# Antibody Fv substitutions against a Flavobacteriaceae LTXXQ motif family protein

The target is an LTXXQ motif family protein from Flavobacteriaceae: MKKIFFSTLFLFAISNVTFAQEKKEADAKTLAKAELNELVAEITLDNSLENGLYMLLVYKHDALAKATSDNERNAVYETMKSKLDGSLTPEQLKKLKSNKKLYENLIK

The starting Fv, numbered sequentially along each chain: VH: QVQLVQSGAEVKKPGASVKVSCKAFGYILTSYDIHWVRQAPGQGLEWVGWIDPRLLLKNYAQKFQGRVTMTRDTSISTAYMELSRLRSDDTAVYYCARDDSSISGLDIWGQGTMVTVSS VL: DIQMTQSPSSVSASVGDRVTIACRASESIEDKLNWYQQRPGKAPQLLIYAASNLHSGVPSRFSGSGSGTDFTLTINSLQPEDFATYYCQQAERSPFTFGGGTKLEIK

The predicted pose of the binder on its target:
């Protein structure tokens, strides 16, 4: 019947989108946690800053997974640079930037 | 329409604490960073710190480390700055200001809160 | 910290004059320089962001230029409402420091 078929197809489409979104969010958290672990090995963070930077890294991976253009990706990189640089003390930032590979990986 | 409204003037004694509020109207508080800037009488602008009200990221100028705490309550669209162990040279007007990340500039300012510290 | 130095600390000028205010950063801040106007008894207002972009509603007689460490605010054809104090601020990295200000007074 057309109504049942449309509902089943609609539910299938919704389920696939929801599943893909949940997988991307889980991947983002896993990637962010790995990056946070590298960061805390490099510089000392208090609990509040650590939690905030974790959430920032989750935002990055989630936003990059959704980005469809170079302009959108560059906007994410600028946000990451602004927030990361802006949340660290000069001493913390100097220490982090001495590990250029890690710093670039956190932003990109 | 878009505005930041701060709490009223405060008179404090040395050693006390003050908590200034900054309520956002016409926009979603968590969509923009909040900076706090102070101005002693007859002096220039001094950056105190900033907070990301969504992520709770924050940073303070070195001279305020250990004495300032920036917080927010998203349910009432309000940011706060608390300054403890007040001394006479903390006498200033304290401003909150919104940072528009698309321009990286403080585009909306509160009216200011005068904090007077006198014995 | 990035130190921001403004000059002059004060300037006396007449309506219709052109006024130039300088701001220098102790290290490169690229184009991440904002200008603010503060009228007596009022909160500051954003004039220019990213060195040269006029904020919404700012008259075209205001302009900004520069990059790296040296920046300029220019006011063409000074108006009575322009007598105020002007501040630069770097937006490169925390702490986001201000210049000392330039007070523009009526001659």
């Amino acid at each position: 019947m057309k109504k049942i078929f449309f509902s089943t197809l609609f539910l299938f489409a919704i389920s696939n989108v929801t599943f893909a979104q949940e997988k991307k969010e889980a991947d983002a958290k896993t990637l962010a946690k790995a990056e946070l672990n590298e960061l805390v090995a490099e510089i000392t963070l208090d609990n509040s800053l650590e939690n905030g930077l974790y959430m920032l890294l989750v935002y990055k991976h989630d936003a990059l997974a959704k980005a469809t253009s170079d302009n959108e990706r560059n906007a994410v990189y600028e946000t990451m640079k602004s927030k990361l640089d802006g949340s660290l003390t000069p001493e913390q930032l100097k220490k982090l930037k001495s590990n250029k590979k890690l710093y670039e990986n956190l932003i990109k | 329409q878009v505005q930041l409204v701060q709490s009223g003037a405060e008179v404090k004694k040395p050693g006390a604490s003050v908590k200034v509020s900054c309520k956002a109207f016409g926009y979603i508080l968590t969509s923009y960073d909040i900076h706090w800037v102070r101005q002693a009488p007859g002096q220039g602008l001094e950056w105190v710190g900033w907070i990301d009200p969504r992520l709770l990221l924050k940073n303070y100028a070195q001279k305020f480390q250990g004495r300032v705490t920036m917080t927010r309550d998203t349910s009432i669209s309000t940011a706060y700055m608390e300054l403890s162990r007040l001394r006479s040279d903390d006498t200033a007007v304290y401003y909150c200001a919104r940072d528009d990340s698309s321009i990286s500039g403080l585009d909306i300012w509160g009216q200011g809160t005068m904090v007077t510290v006198s014995s | 910290d990035i130190q921001m130095t403004q000059s002059p600390s004060s300037v006396s000028a007449s309506v219709g004059d052109r006024v130039t205010i300088a701001c220098r950063a102790s290290e490169s801040i690229e184009d991440k320089l904002n200008w603010y106007q503060q009228r007596p008894g009022k909160a500051p207002q954003l004039l220019i962001y990213a060195a040269s972009n006029l904020h919404s509603g700012v008259p075209s007689r205001f302009s900004g230029s520069g990059s790296g460490t040296d920046f300029t605010l220019t006011i063409n054809s000074l108006q009575p409402e322009d007598f105020a104090t002007y501040y630069c601020q770097q937006a490169e990295r925390s702490p986001f420091t201000f210049g000392g200000g330039t007070k523009l007074e009526i001659k």

All structures and effects of substitutions described here come from computational prediction, and none is measured.

## Mutant 1: VH aspartate 52 to glutamate

VH Asp52, in CDR-H2, forms a salt bridge with target Lys83. The prediction for glutamate is reduced binding. The mutant cannot be placed reliably, but since the charge is unchanged, the extra length may be a poor fit.

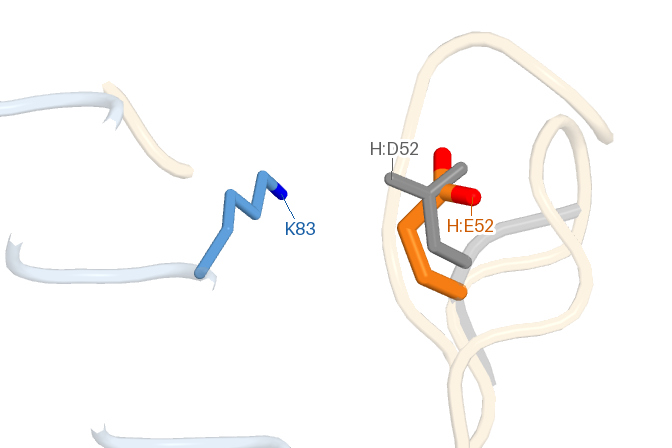
VH aspartate 52 (gray, old) to glutamate (orange, new), with target Lys83 (blue). Dashes in these pictures mark polar contacts in a single prediction; the text goes by what most predictions agree on, which may be fewer bonds.

## Mutant 2: VH serine 104 to glycine

VH Ser104, in CDR-H3, has no consistent target contact. With glycine, predicted affinity stays near that of the parent, the best design so far. Glycine also finds no partner, suggesting that the hydroxyl contributes little.

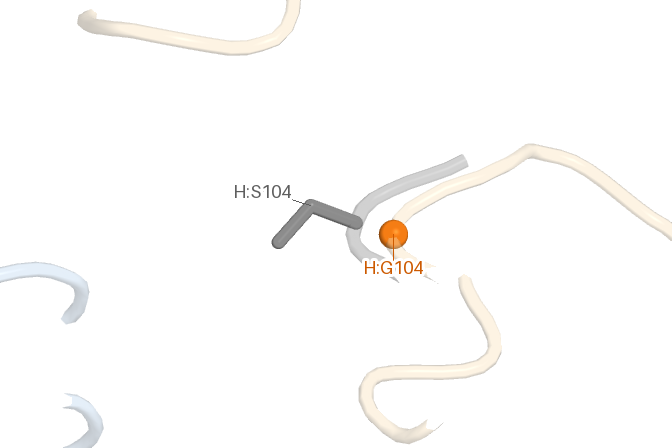
VH serine 104 to glycine, with no target residue close enough to draw.

## Mutant 3: VL serine 94 to glycine

VL Ser94, in CDR-L3, rests against target Gly86. With glycine, the modelled complex is about as stable as before. The contact disappears and the pose shifts, so serine probably adds little.

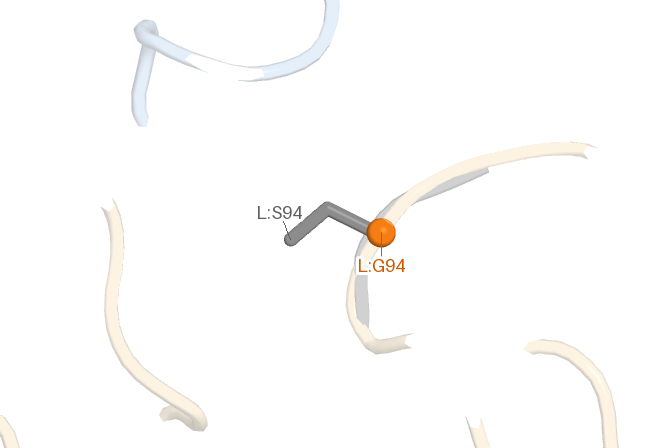
VL serine 94 to glycine, with the parent laid onto the new pose and no target residue in range.

## Mutant 4: VH leucine 56 to glycine

VH Leu56, in CDR-H2, only grazes target Ser48. Glycine is predicted to do little to binding. That contact goes, while VH Trp50 gains one with target Lys83. This leucine appears peripheral.

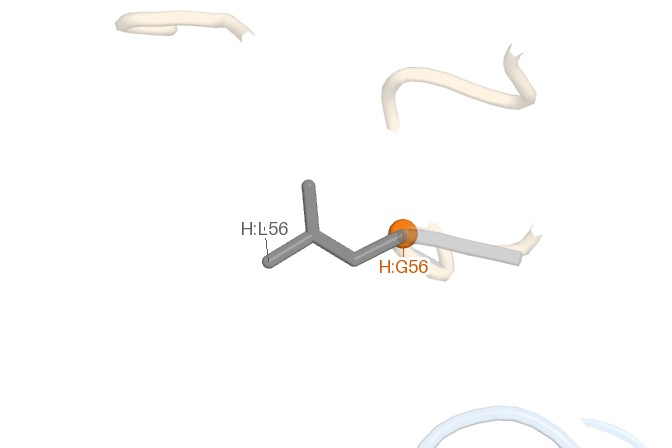
VH leucine 56 to glycine, with no target residue near enough to show.

## Mutant 5: VH leucine 57 to phenylalanine

VH Leu57, in CDR-H2, nestles among the helical target residues Gly52, Leu53, Leu56 and Ser87. With phenylalanine, predicted affinity decreases sharply. No dependable pose emerges, though the ring may be too bulky for this space.

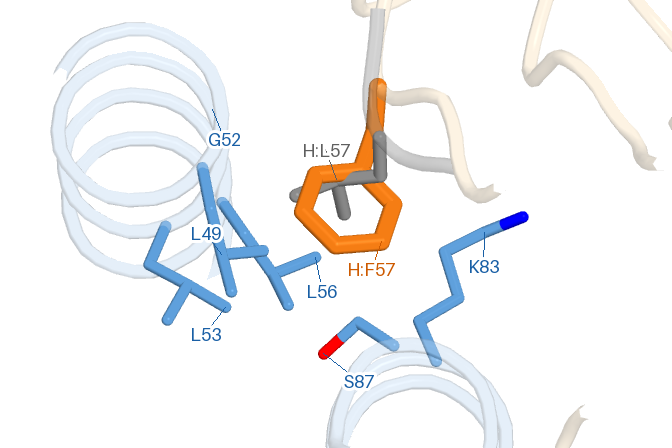
VH leucine 57 to phenylalanine, with target Leu49, Gly52, Leu53, Leu56, Lys83 and Ser87.

## Mutant 6: VH leucine 55 to phenylalanine

VH Leu55, in CDR-H2, lies against target Met55 and Leu56. With phenylalanine, the modelled complex strengthens greatly, and this mutant replaces the starting design as parent. The ring keeps both contacts and reaches target Tyr59, while VH Asp52 adds packing against target Lys83. The larger side chain likely covers this hydrophobic helix face more fully.

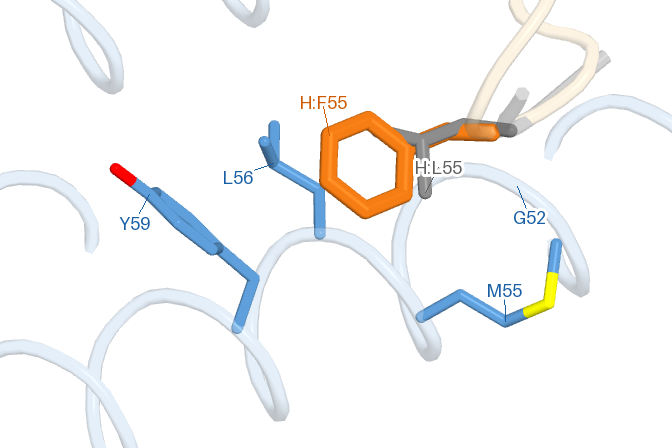
VH leucine 55 to phenylalanine, with target Gly52, Met55, Leu56 and Tyr59.

## Mutant 7: VH serine 104 to arginine, VL phenylalanine 96 to tyrosine

VH Ser104 lacks a steady partner, and VL Phe96, in CDR-L3, brushes target Gly86. Together, the substitutions are predicted to enhance binding, and both join the parent.

VH Arg104 meets target Ser82, though near the like charge of target Lys81. VL Tyr96 lightly touches target Ser82 and Gly86, and VL Lys32 is no longer close to target Lys81. Added packing may help, but neither substitution can be credited alone.

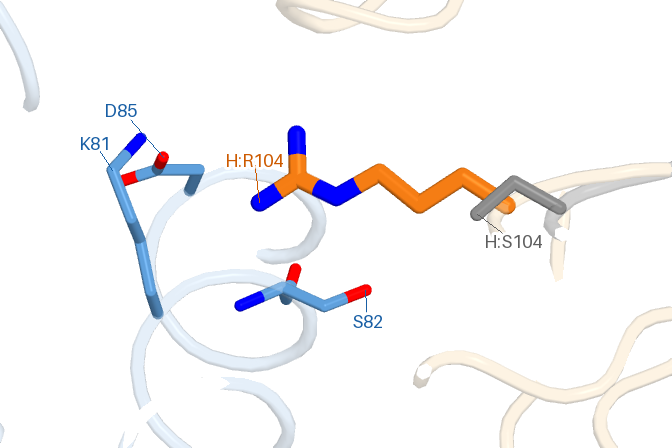
VH serine 104 to arginine, with target Lys81, Ser82 and Asp85.

## Mutant 8: VH leucine 57 to phenylalanine

In the updated parent, VH Leu57 still contacts target Gly52, Leu53, Leu56 and Ser87. Following the substitution, computed affinity again falls steeply. The ring adds target Leu49 and Lys83 to these contacts, but VH Asn59 loses its hydrogen bond to the backbone of target Leu88. Touching more residues here may reflect crowding.

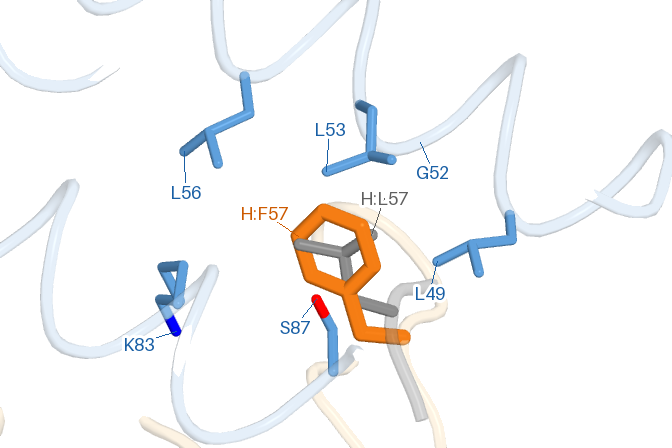
VH leucine 57 to phenylalanine, among target Leu49, Gly52, Leu53, Leu56, Lys83 and Ser87.

## Mutant 9: VH asparagine 59 to histidine, VL serine 94 to asparagine

VH Asn59, in CDR-H2, hydrogen-bonds to the target backbone at Gly86 and Leu88, and VL Ser94 skims that glycine. With both substitutions, the predicted complex holds about as before, and neither is kept.

VH His59 preserves both bonds, VL Asn94 bonds to the backbone of target Gly86, and both pack against that glycine. VH Arg54 also meets target Tyr59. The gains may merely offset the cost of burying polar groups.

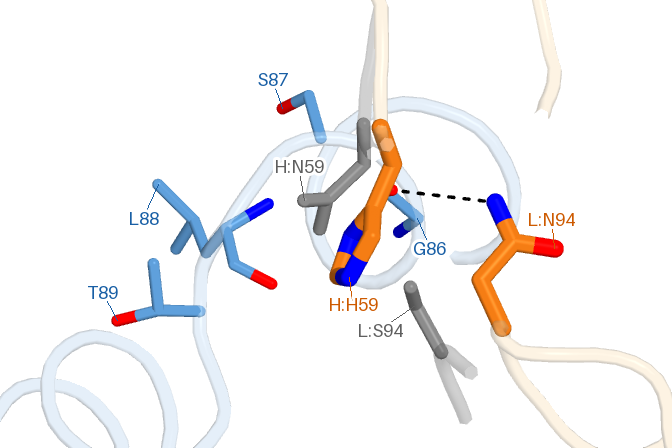
VH asparagine 59 to histidine and VL serine 94 to asparagine, with target Gly86, Ser87, Leu88 and Thr89.

## Mutant 10: VH leucine 57 to histidine

VH Leu57 occupies the largely nonpolar site around target Leu53 and Leu56. Histidine is predicted to reduce binding severely. It retains leucine's contacts and hydrogen-bonds to target Ser87 and the backbone of target Leu53. Elsewhere, VH Ser101 meets target Thr79, and VL Glu92 forms a salt bridge with target Lys97. These additions apparently cannot repay putting a polar ring in a site suited to an aliphatic side chain.

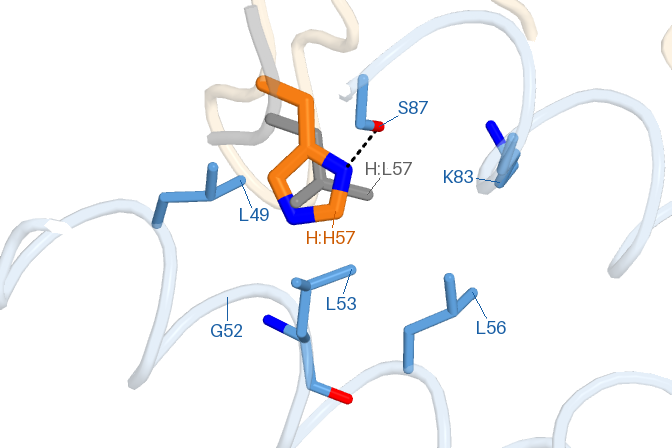
VH leucine 57 to histidine, with target Leu49, Gly52, Leu53, Leu56, Lys83 and Ser87.

## Mutant 11: VH aspartate 33 to lysine, VH arginine 104 to tyrosine

VH Asp33, in CDR-H1, forms a salt bridge with target Lys83, while VH Arg104 touches target Ser82 near Lys81. After both substitutions, expected affinity drops far below the parent's. The pose is uncertain. Charge reversal beside target Lys83 is a plausible cause, but the tyrosine's effect cannot be separated.

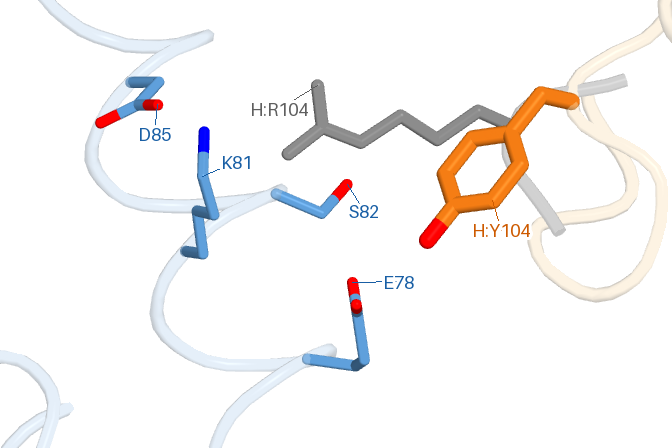
VH arginine 104 to tyrosine, with target Glu78, Lys81, Ser82 and Asp85.

## Mutant 12: VH phenylalanine 55 to valine, VH asparagine 59 to threonine

VH Phe55 covers target Met55, Leu56 and Tyr59, and VH Asn59 bonds to the target backbone. Owing to these substitutions, the modelled complex weakens greatly. Valine reaches only target Met55, threonine just brushes target Gly86 and Ser87, and VH Leu57 loses target Leu56. Reduced hydrophobic coverage probably matters, though either substitution could contribute.

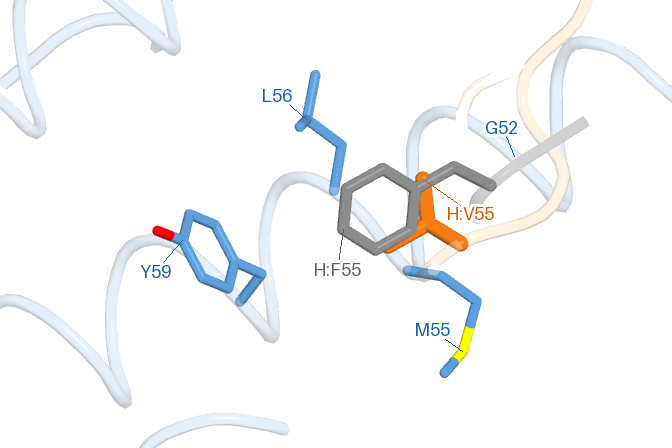
VH phenylalanine 55 to valine, with target Gly52, Met55, Leu56 and Tyr59.

## Mutant 13: VH phenylalanine 55 to leucine

VH Phe55 spans target Met55, Leu56 and Tyr59. Returning to leucine is predicted to reduce binding markedly. Only the contact with target Tyr59 is lost, supporting the idea that the ring's reach matters.

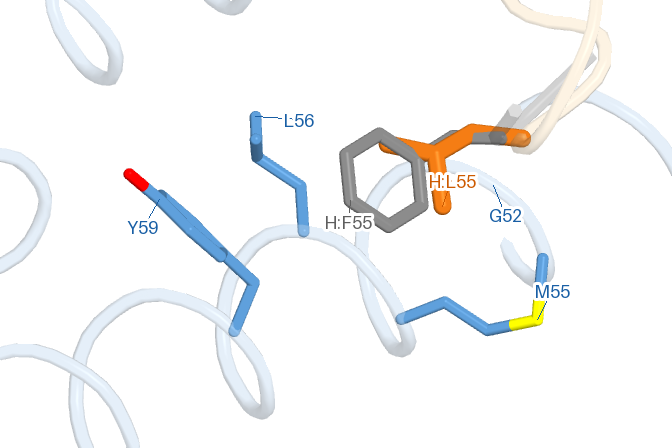
VH phenylalanine 55 to leucine, with target Gly52, Met55, Leu56 and Tyr59.

## Mutant 14: VH asparagine 59 to serine

VH Asn59 hydrogen-bonds to the backbone of target Gly86 and Leu88. With serine, predicted affinity is roughly maintained, and the parent stays. Serine loses both bonds and only skims target Gly86 and Ser87, so the bonds seem to offer little net benefit.

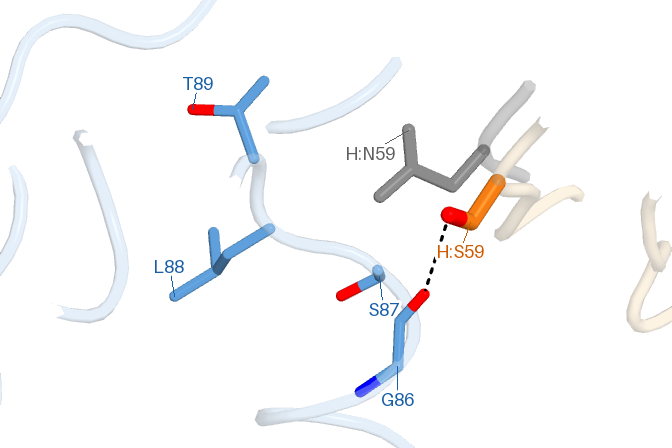
VH asparagine 59 to serine, with target Gly86, Ser87, Leu88 and Thr89.

## Mutant 15: VH aspartate 52 to alanine, VH serine 101 to phenylalanine

VH Asp52 packs and pairs its charge with target Lys83, while VH Ser101, in CDR-H3, grazes target Thr79. With both replaced, the computed complex weakens.

Alanine still touches target Lys83 but forms no salt bridge, and phenylalanine lies across target Glu78, Thr79 and Ser82. VH Trp50 and Arg54 gain contacts with target Lys83 and Tyr59, respectively, and VH Arg104 is no longer near target Lys81. The lost bridge may outweigh all this, although neither substitution is tested alone.

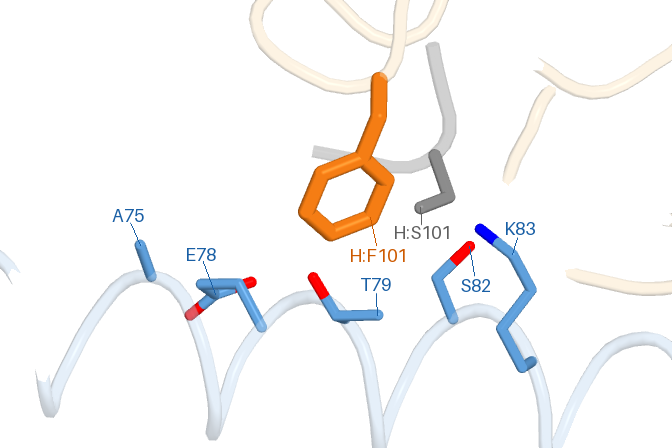
VH serine 101 to phenylalanine, with target Ala75, Glu78, Thr79, Ser82 and Lys83.

## Mutant 16: VL serine 94 to isoleucine

VL Ser94 makes only glancing contact with target Gly86. With isoleucine, predicted affinity increases, and this mutant becomes the parent. Isoleucine packs against that glycine, VH Trp50 gains target Lys83, and VH Arg104 leaves target Lys81 and Ser82. A larger nonpolar group likely covers the exposed backbone better, and reduced charge repulsion may help.

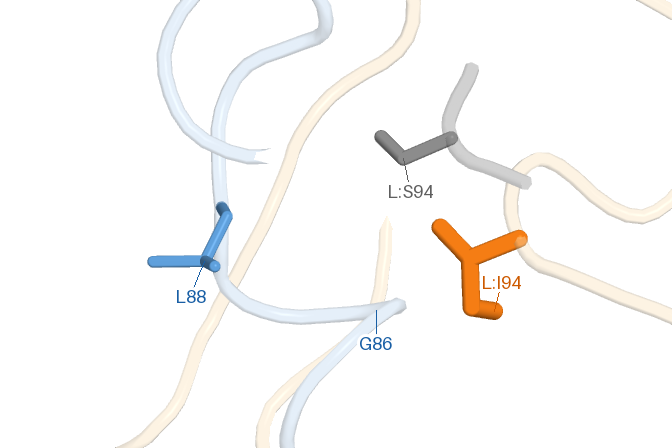
VL serine 94 to isoleucine, with target Gly86 and Leu88.

## Mutant 17: VH tryptophan 50 to leucine

VH Trp50, in CDR-H2, lies against target Lys83 and Gly86 and hydrogen-bonds to the latter's backbone. The prediction for leucine is much weaker binding. Leucine makes no lasting target contact, and VH Phe55 loses a contact with target Gly52. New packing by VH Asp52 on target Lys83 and VH Asn59 on target Gly86 apparently cannot replace the indole's broad surface and hydrogen bond.

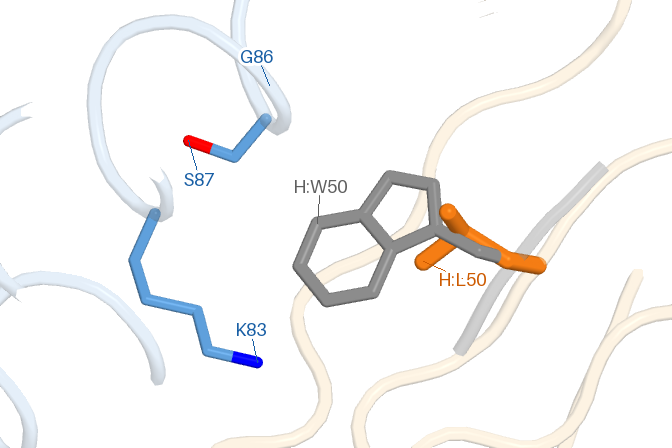
VH tryptophan 50 to leucine, with target Lys83, Gly86 and Ser87.

## The resulting design

The best design overall is mutant 16: VH: QVQLVQSGAEVKKPGASVKVSCKAFGYILTSYDIHWVRQAPGQGLEWVGWIDPRFLLKNYAQKFQGRVTMTRDTSISTAYMELSRLRSDDTAVYYCARDDSSIRGLDIWGQGTMVTVSS VL: DIQMTQSPSSVSASVGDRVTIACRASESIEDKLNWYQQRPGKAPQLLIYAASNLHSGVPSRFSGSGSGTDFTLTINSLQPEDFATYYCQQAERIPYTFGGGTKLEIK

It carries VH leucine 55 to phenylalanine, VH serine 104 to arginine, VL serine 94 to isoleucine and VL phenylalanine 96 to tyrosine. Its predicted binding is far better than the starting design's, and its interface is modelled with confidence.

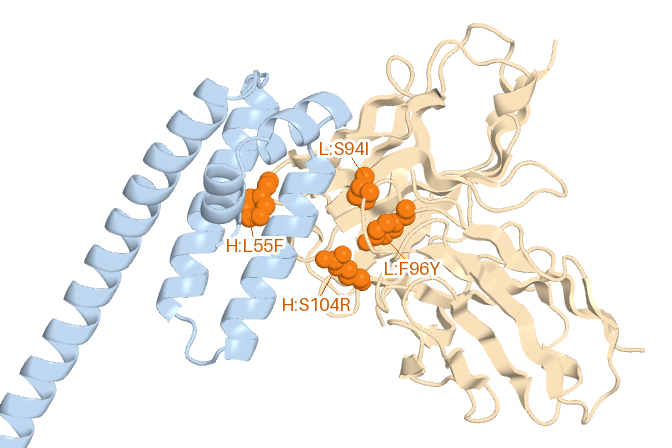
The final complex, with the target pale blue, the binder pale orange and the substituted side chains as orange spheres.

## What this target wants from a binder

The predictions favor a hydrophobic core built from CDR-H2. It has an aromatic ring at VH 55 that reaches target Tyr59, leucine at VH 57 against target Gly52, Leu53, Leu56 and Ser87, and tryptophan at VH 50 over target Lys83 and Gly86. Nonpolar isoleucine at VL 94 adds cover on that glycine.

Around this core, they favor complementary charges, particularly aspartates at VH 33 and 52 for target Lys83. The final model also pairs VL Glu92 with target Lys81 and VH Arg104 with target Glu78, although neither bridge is tested in isolation. VH 56 and 59 tolerate smaller residues.

The predictions argue against phenylalanine or histidine at VH 57, smaller side chains at VH 50 or 55, and disturbing the aspartates, even when a mutant gains contacts elsewhere.